The target was an AraC-type DNA-binding protein from Eubacteriales.

Target sequence: MLLRFHENDIESILTKDSTGNSVTEILNYLNRHYQSVTLREAAKHFGYSTSHFSTLIKESTGRTFLQIIRDIKLNQACHALRETSLSNLAICELVGYESPEHFMRTFKKTYGMTPGEYRKKNRE

Starting minibinder sequence: DERKEELIEQIEAIVEEVSKDGDLEDILEAIDDYLFPVGEKYMQEITFPPGTKIPVEFEVKGKKYLITVEFAPNDVYVDNPKLLEQ

In silico complex, binder last:
Amino acid sequence: MLLRFHENDIESILTKDSTGNSVTEILNYLNRHYQSVTLREAAKHFGYSTSHFSTLIKESTGRTFLQIIRDIKLNQACHALRETSLSNLAICELVGYESPEHFMRTFKKTYGMTPGEYRKKNRE
Amino acid sequence: DERKEELIEQIEAIVEEVSKDGDLEDILEAIDDYLFPVGEKYMQEITFPPGTKIPVEFEVKGKKYLITVEFAPNDVYVDNPKLLEQ
Repeated sequence: MLLRFHENDIESILTKDSTGNSVTEILNYLNRHYQSVTLREAAKHFGYSTSHFSTLIKESTGRTFLQIIRDIKLNQACHALRETSLSNLAICELVGYESPEHFMRTFKKTYGMTPGEYRKKNRE
Repeated sequence: DERKEELIEQIEAIVEEVSKDGDLEDILEAIDDYLFPVGEKYMQEITFPPGTKIPVEFEVKGKKYLITVEFAPNDVYVDNPKLLEQ
């Protein structure tokens, strides 16, 4: 359930976007392309400069582009840990982390446990 | 390359401050906490494109380490530190 940032942010954006894009459309795009989309690619897709896109996202959601992407990647990693038998390395690659060590460190900092511990706790 | 030098100087400052009471893990965490918010600014300016790797050496409690700041398509982080044998 990823409703927390969608519910709070939609109303604040819709009245100021002269290009016709909504935060919901932007967030849906990021959810589809999170593994490797760059700030520049996302901004270009919606017709913004990178500076304007970054500011719009931060003001609209309270989070940076990088923060949103990290949240999506880690949520998808949790989903894979619960629903598949993929190894930690395979999950790391699936969600777009280039460094297994960075993935493991970020996951543990975020959830207070390793991916292996998460899987054990949430599958049994 | 003023922006690379500024980044290295900031990392060195973090190491100096955190090493007073912290270990290597505390230092890495502090560097990551610094890099994550500033990384987006560097990406806006296309200063450090994806694939950029910036090596930084520092010394903590008599041991010399090499870390690498890595710029990925949508992330910025430090790689695992390497203990240098010098």

All structures and outcomes here were computed, and none was checked by experiment.

## Design 1

Mutating glutamate 29 to tyrosine, phenylalanine 36 to isoleucine, glutamine 44 to lysine and aspartate 79 to threonine appeared to improve predicted binding. Tyr29 traded a salt bridge for packing against target Arg105 as well as Lys109, while Ile36 and Lys44 lost contacts and Thr79 stayed peripheral. Binder Glu25 also paired with target Lys108. No mutation could be credited alone, and all four passed into the new parent.

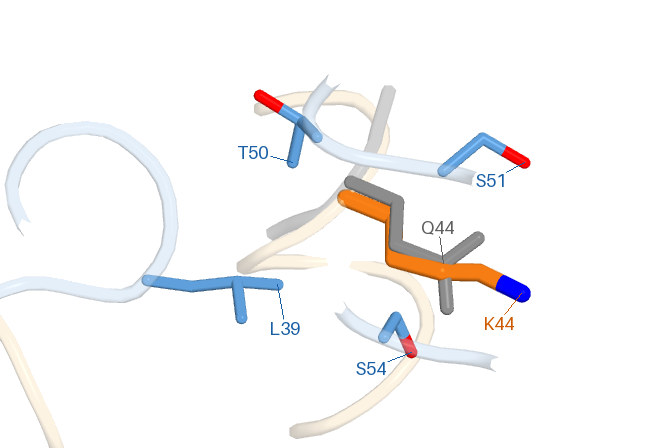
Glutamine 44 (gray) to lysine (orange), with target Thr50, Ser51 and Ser54 (blue). Dashes in these pictures mark polar contacts in a single prediction; the description keeps to bonds found in a majority of the models.

## Design 2

The valine 78 to tyrosine variant was predicted to bind less strongly than the parent. The ring settled against target Arg105 and the backbone hydrogen bond survived, but that arginine lost its contacts with binder Leu28, Tyr29 and Asp32, probably a poor exchange.

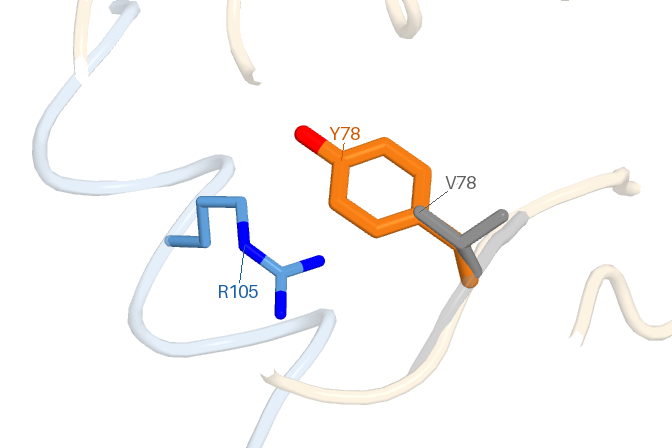
Valine 78 to tyrosine, beside target Arg105.

## Design 3

Glutamate 40 to tyrosine, asparagine 74 to glutamine and valine 78 to aspartate sent predicted binding sharply downward. No reliable complex emerged. The parent's Asn74 had hydrogen-bonded to target Lys73 and the backbone of Tyr34 and Val37, an arrangement a longer amide might not fit.

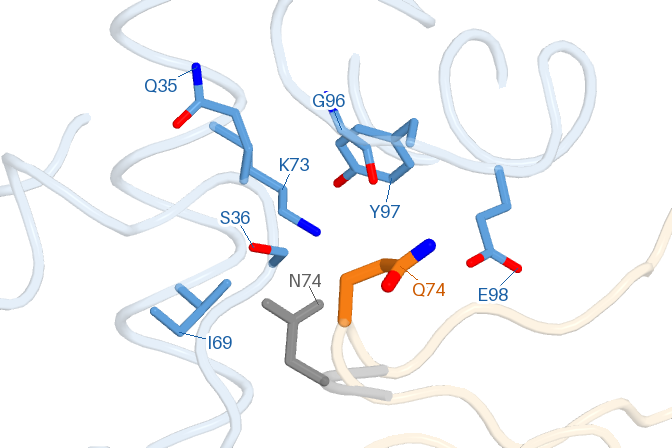
Asparagine 74 to glutamine, overlaid on the parent's pose near target Ser36, Ile69 and Lys73.

## Design 4

A variant combining isoleucine 36 to tyrosine, proline 37 to glutamate and aspartate 75 to glutamate was judged better than the parent in predicted binding. Where isoleucine had met only target Gln67, Tyr36 also reached Leu66, Arg70 and Thr106 and hydrogen-bonded to His102. Glu37, replacing a proline with no lasting contact, formed a salt bridge with target Lys58 and a hydrogen bond with Gln67. The longer acid at 75 switched from target Arg70 to Lys73, Tyr97 and the Glu98 backbone. Any of these may have helped, and this design became the parent.

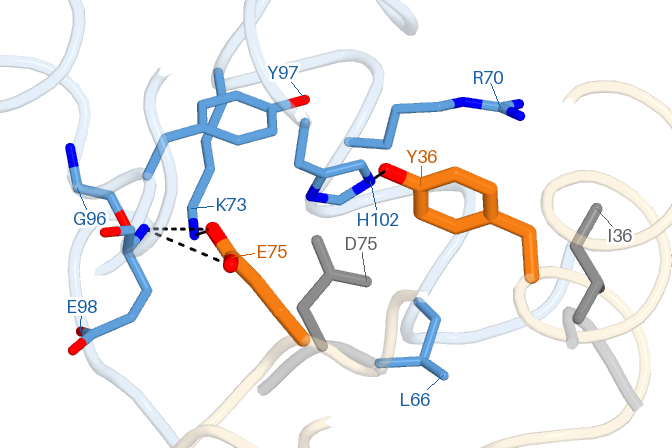
Isoleucine 36 to tyrosine and aspartate 75 to glutamate, with target Arg70, Lys73 and His102.

## Design 5

With tyrosine 29 to proline, tyrosine 36 to asparagine and alanine 72 to glycine, the binder was expected to bind far less avidly. The small Asn36 retained only target Gln67, and Pro29 lost target Arg105. Proline may also have strained the helix.

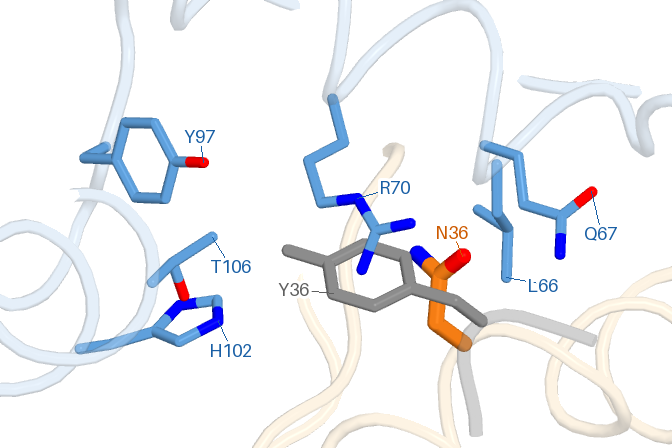
Tyrosine 36 to asparagine, with target Leu66, Gln67, Arg70 and His102.

## Design 6

Aspartate 33 to glutamate, leucine 35 to methionine, glutamate 37 to histidine and methionine 43 to phenylalanine appeared to impair predicted binding severely. The acid at 33 left target Lys109 for Arg70, while His37 kept the hydrogen bond to target Gln67 but lost the Lys58 salt bridge. Disrupted charge pairing was a plausible cause.

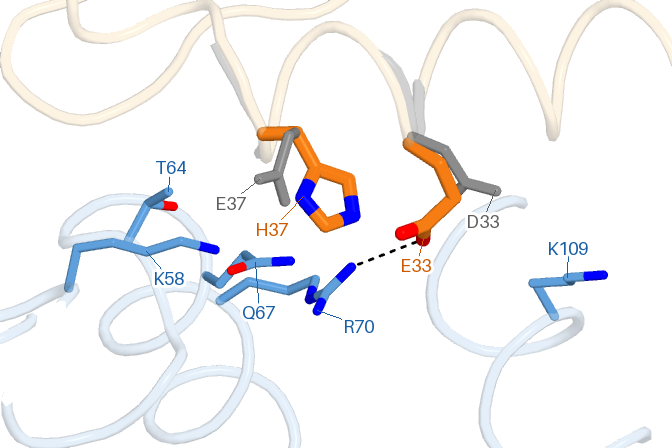
Glutamate 37 to histidine and aspartate 33 to glutamate, with target Lys58, Arg70 and Lys109.

## Design 7

The variant with tyrosine 29 to glutamate, tyrosine 36 to phenylalanine, glutamate 37 to proline and lysine 44 to glycine was modelled as binding far less strongly. Phe36 kept most of the packing but, lacking a hydroxyl, lost the hydrogen bond to target His102. The other three positions largely disengaged.

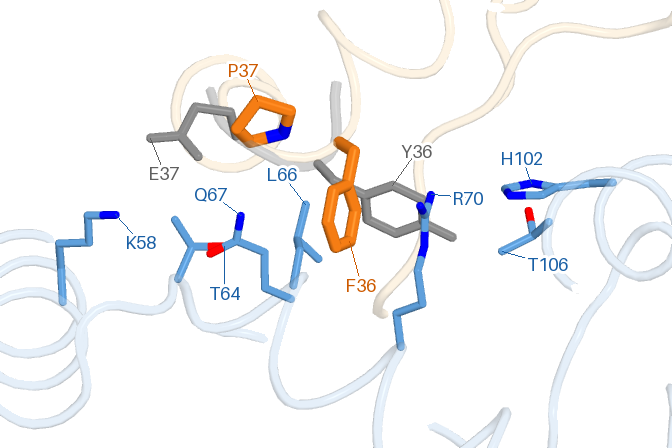
Tyrosine 36 to phenylalanine and glutamate 37 to proline, with target Lys58, Gln67 and His102.

## Design 8

Methionine 43 to phenylalanine left predicted binding about level and was not kept. Both hydrophobic side chains rested on target Leu66, and the ring also reached Leu39. This suggested that design 6 had suffered from its other mutations or their combination.

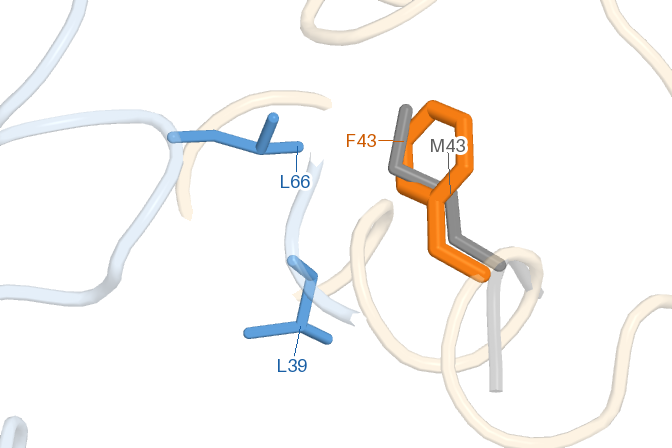
Methionine 43 to phenylalanine, with target Leu39 and Leu66.

## Design 9

For leucine 35 to tryptophan, glycine 39 to leucine and isoleucine 46 to tryptophan, computed binding was judged far worse. Leu39 gained packing with target Leu66, and Trp46 with target Arg40, but binder Tyr36 and Glu37 lost their polar links to target His102, Lys58 and Gln67. The added bulk may have shifted the helix.

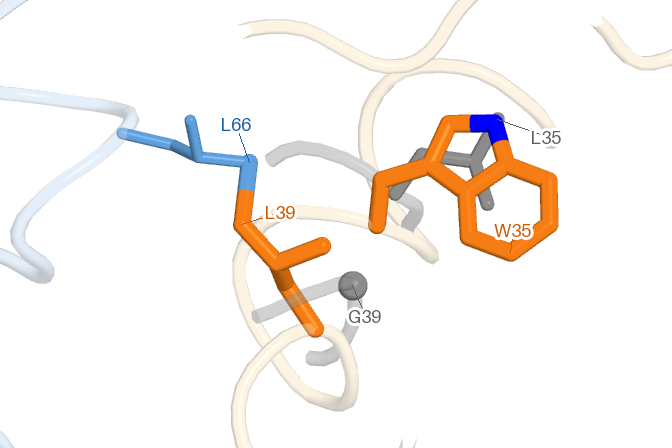
Glycine 39 to leucine and leucine 35 to tryptophan, near target Leu66.

## Design 10

With glutamate 37 to glutamine, lysine 44 to leucine, glutamate 75 to histidine and valine 76 to lysine, much weaker binding was expected. The binder could not be placed with confidence, perhaps because the acids paired with target Lys58 and Lys73 were both gone.

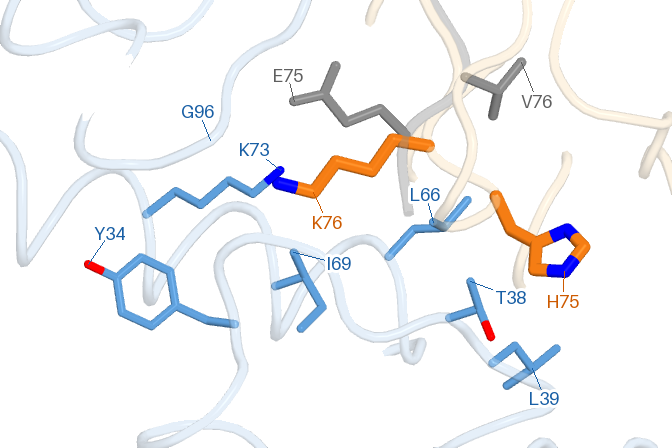
Glutamate 75 to histidine and valine 76 to lysine, overlaid on the parent's pose near target Leu66 and Lys73.

## Design 11

Aspartate 33 to histidine, tyrosine 36 to lysine, glutamate 37 to tryptophan and glutamate 40 to methionine appeared to damage predicted binding greatly. The complex was too uncertain to read, but the helix had given up its central ring and the acids that engaged target Lys109, Lys58 and Ser54.

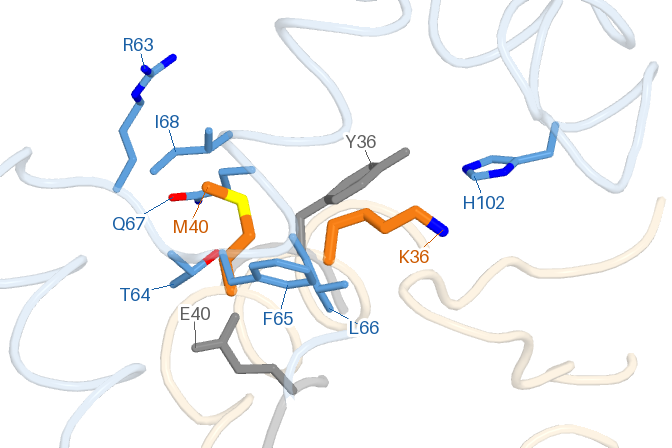
Tyrosine 36 to lysine and glutamate 40 to methionine, overlaid on the parent's pose near target Phe65, Leu66 and His102.

## Design 12

The glutamate 25 to glutamine variant was predicted to bind about as strongly as the parent, which was retained. The neutral amide lost the salt bridge to target Lys108, suggesting that this charge pair contributed little.

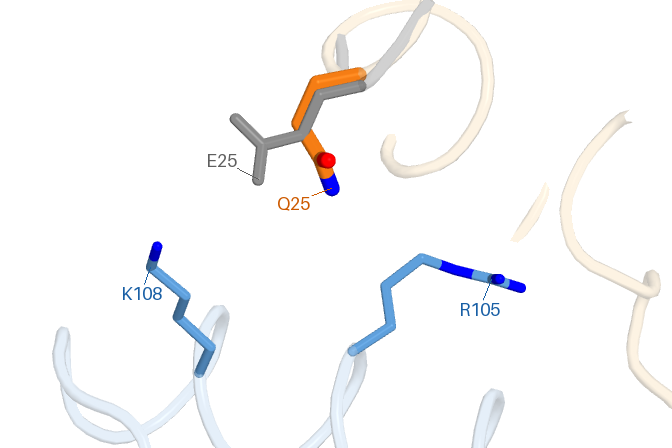
Glutamate 25 to glutamine, with target Arg105 and Lys108.

## Design 13

Leucine 28 to methionine, aspartate 33 to leucine and glutamate 37 to phenylalanine drove predicted binding steeply down. No trustworthy pose resulted, possibly because hydrophobic side chains could not replace the salt bridges to target Lys109 and Lys58.

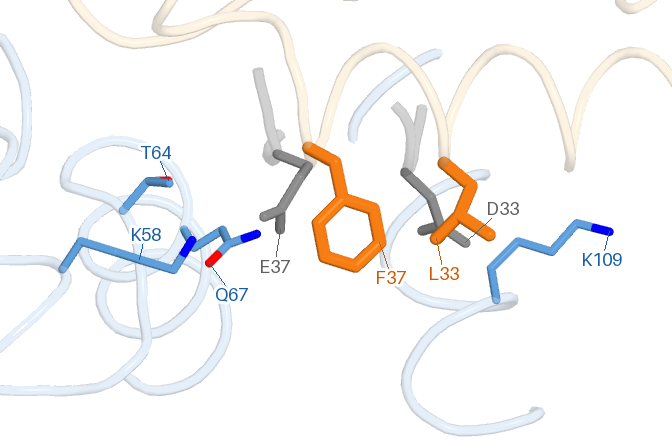
Glutamate 37 to phenylalanine and aspartate 33 to leucine, with target Lys58 and Lys109.

## Design 14

A variant carrying glycine 39 to tryptophan, glutamate 40 to valine, methionine 43 to leucine and tyrosine 77 to arginine was rated far worse in computed binding. Its placement was unresolved, leaving the cause open. Valine could not have reproduced the hydrogen bonds from the parent's Glu40 to target Ser54 and the backbone of Phe65 and Leu66.

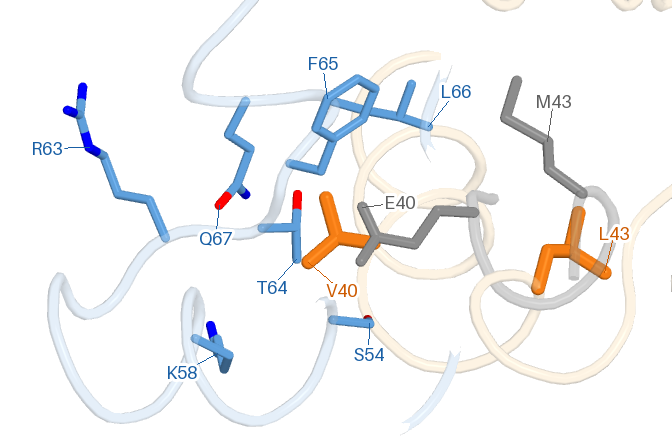
Glutamate 40 to valine and methionine 43 to leucine, overlaid on the parent's pose near target Ser54, Phe65 and Leu66.

## Design 15

With tyrosine 36 to phenylalanine, glutamate 45 to glycine, isoleucine 46 to valine and glutamate 75 to leucine, the binder was expected to hold far less tightly. Phe36 again lacked the hydrogen bond to target His102, and Leu75 forfeited the salt bridge to target Lys73. Binder Glu37, though unchanged, also lost its partners.

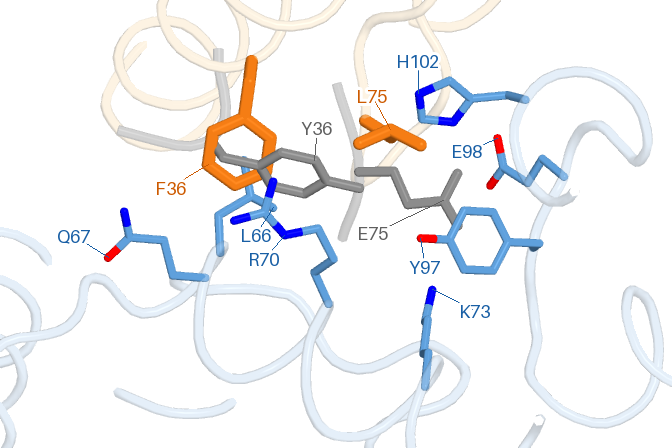
Tyrosine 36 to phenylalanine and glutamate 75 to leucine, with target Lys73, Tyr97 and His102.

## Design 16

Isoleucine 46 to glutamate appeared to improve predicted binding. Isoleucine had only grazed target Arg40, whereas the acid formed a salt bridge with it from the binder's loop, the likely source of the gain. The backbone of binder Tyr29 also gained a hydrogen bond to target Lys109. This design became the parent.

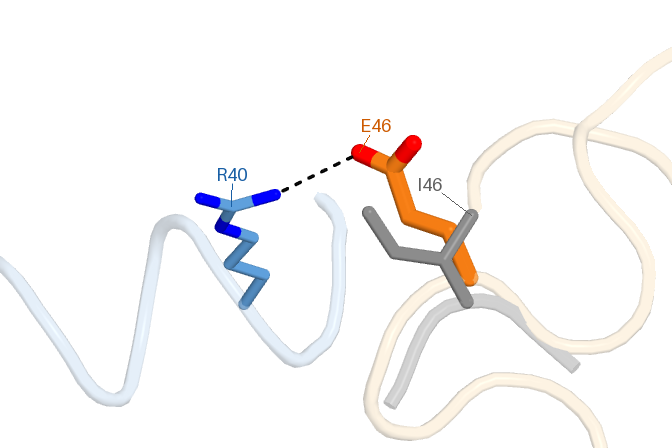
Isoleucine 46 to glutamate, beside target Arg40.

## Design 17

The variant with tyrosine 29 to asparagine, lysine 44 to tyrosine, threonine 79 to serine and asparagine 80 to glutamate was modelled as binding about as strongly as the parent and was set aside. Tyr44 spread beyond target Ser51 to Leu39, Thr50 and Ser54. Asn29 lost packing against target Arg105, while Glu80 swapped hydrogen bonds for a salt bridge with that arginine. Gains and losses may have cancelled.

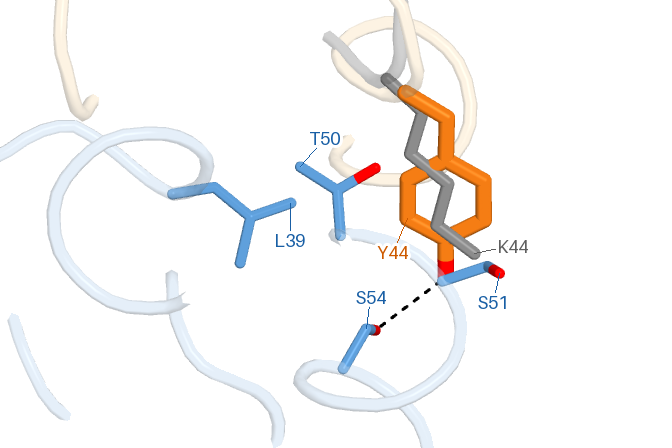
Lysine 44 to tyrosine, with target Leu39, Thr50, Ser51 and Ser54.

## Design 18

Tyrosine 29 to aspartate moved predicted binding far downward. Asp29 kept the backbone hydrogen bond but lost the packing against target Arg105 and Lys109, and binder Tyr36 lost contact with target Thr64, Leu66 and Gln67. The contacts did not fully explain why the similarly sized asparagine had been tolerated in design 17.

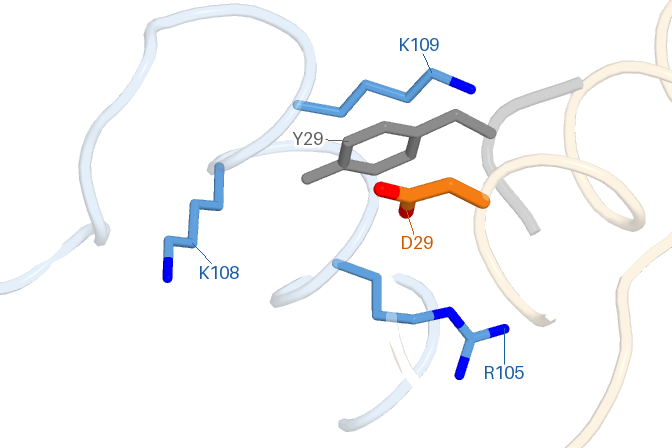
Tyrosine 29 to aspartate, with target Arg105, Lys108 and Lys109.

## What the predictions favored

Design 16, which also carried the mutations kept from designs 1 and 4, was best overall, with a confidently modelled interface and far better predicted binding than the start.

Final sequence: DERKEELIEQIEAIVEEVSKDGDLEDILYAIDDYLYEVGEKYMKEETFPPGTKIPVEFEVKGKKYLITVEFAPNEVYVTNPKLLEQ

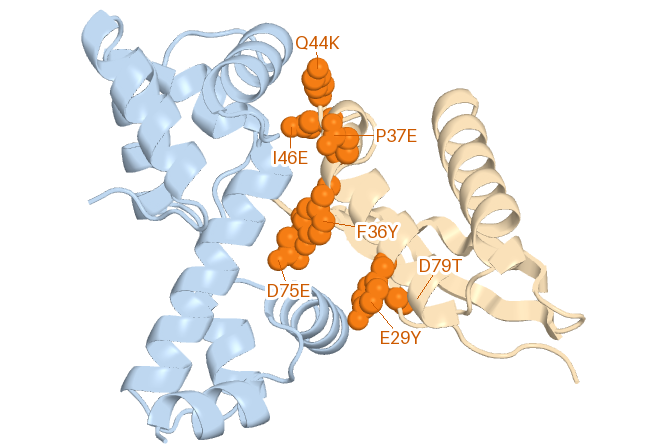
The final complex, with the target pale blue, the binder pale orange and the mutated side chains as orange spheres.

The predictions favored a helix with tyrosine at 36, able both to pack against target Leu66, Gln67 and Arg70 and to hydrogen-bond to His102. Around it, binder acids at 32, 33, 37, 46 and 75 met target Arg105, Lys109, Lys58, Arg40 and Lys73, respectively. Binder Glu40 and Asn74 supplied hydrogen bonds to the target backbone, while Tyr29 and Tyr77 added aromatic packing. Binder position 43 accepted either methionine or phenylalanine, and the charge at 25 was dispensable.

The predictions disfavored aspartate at 29 and tyrosine at 78. Designs that replaced Tyr36, removed the acids at 33, 37, 40 or 75, or enlarged Gly39 also fared badly, though those mutations were only tested alongside others.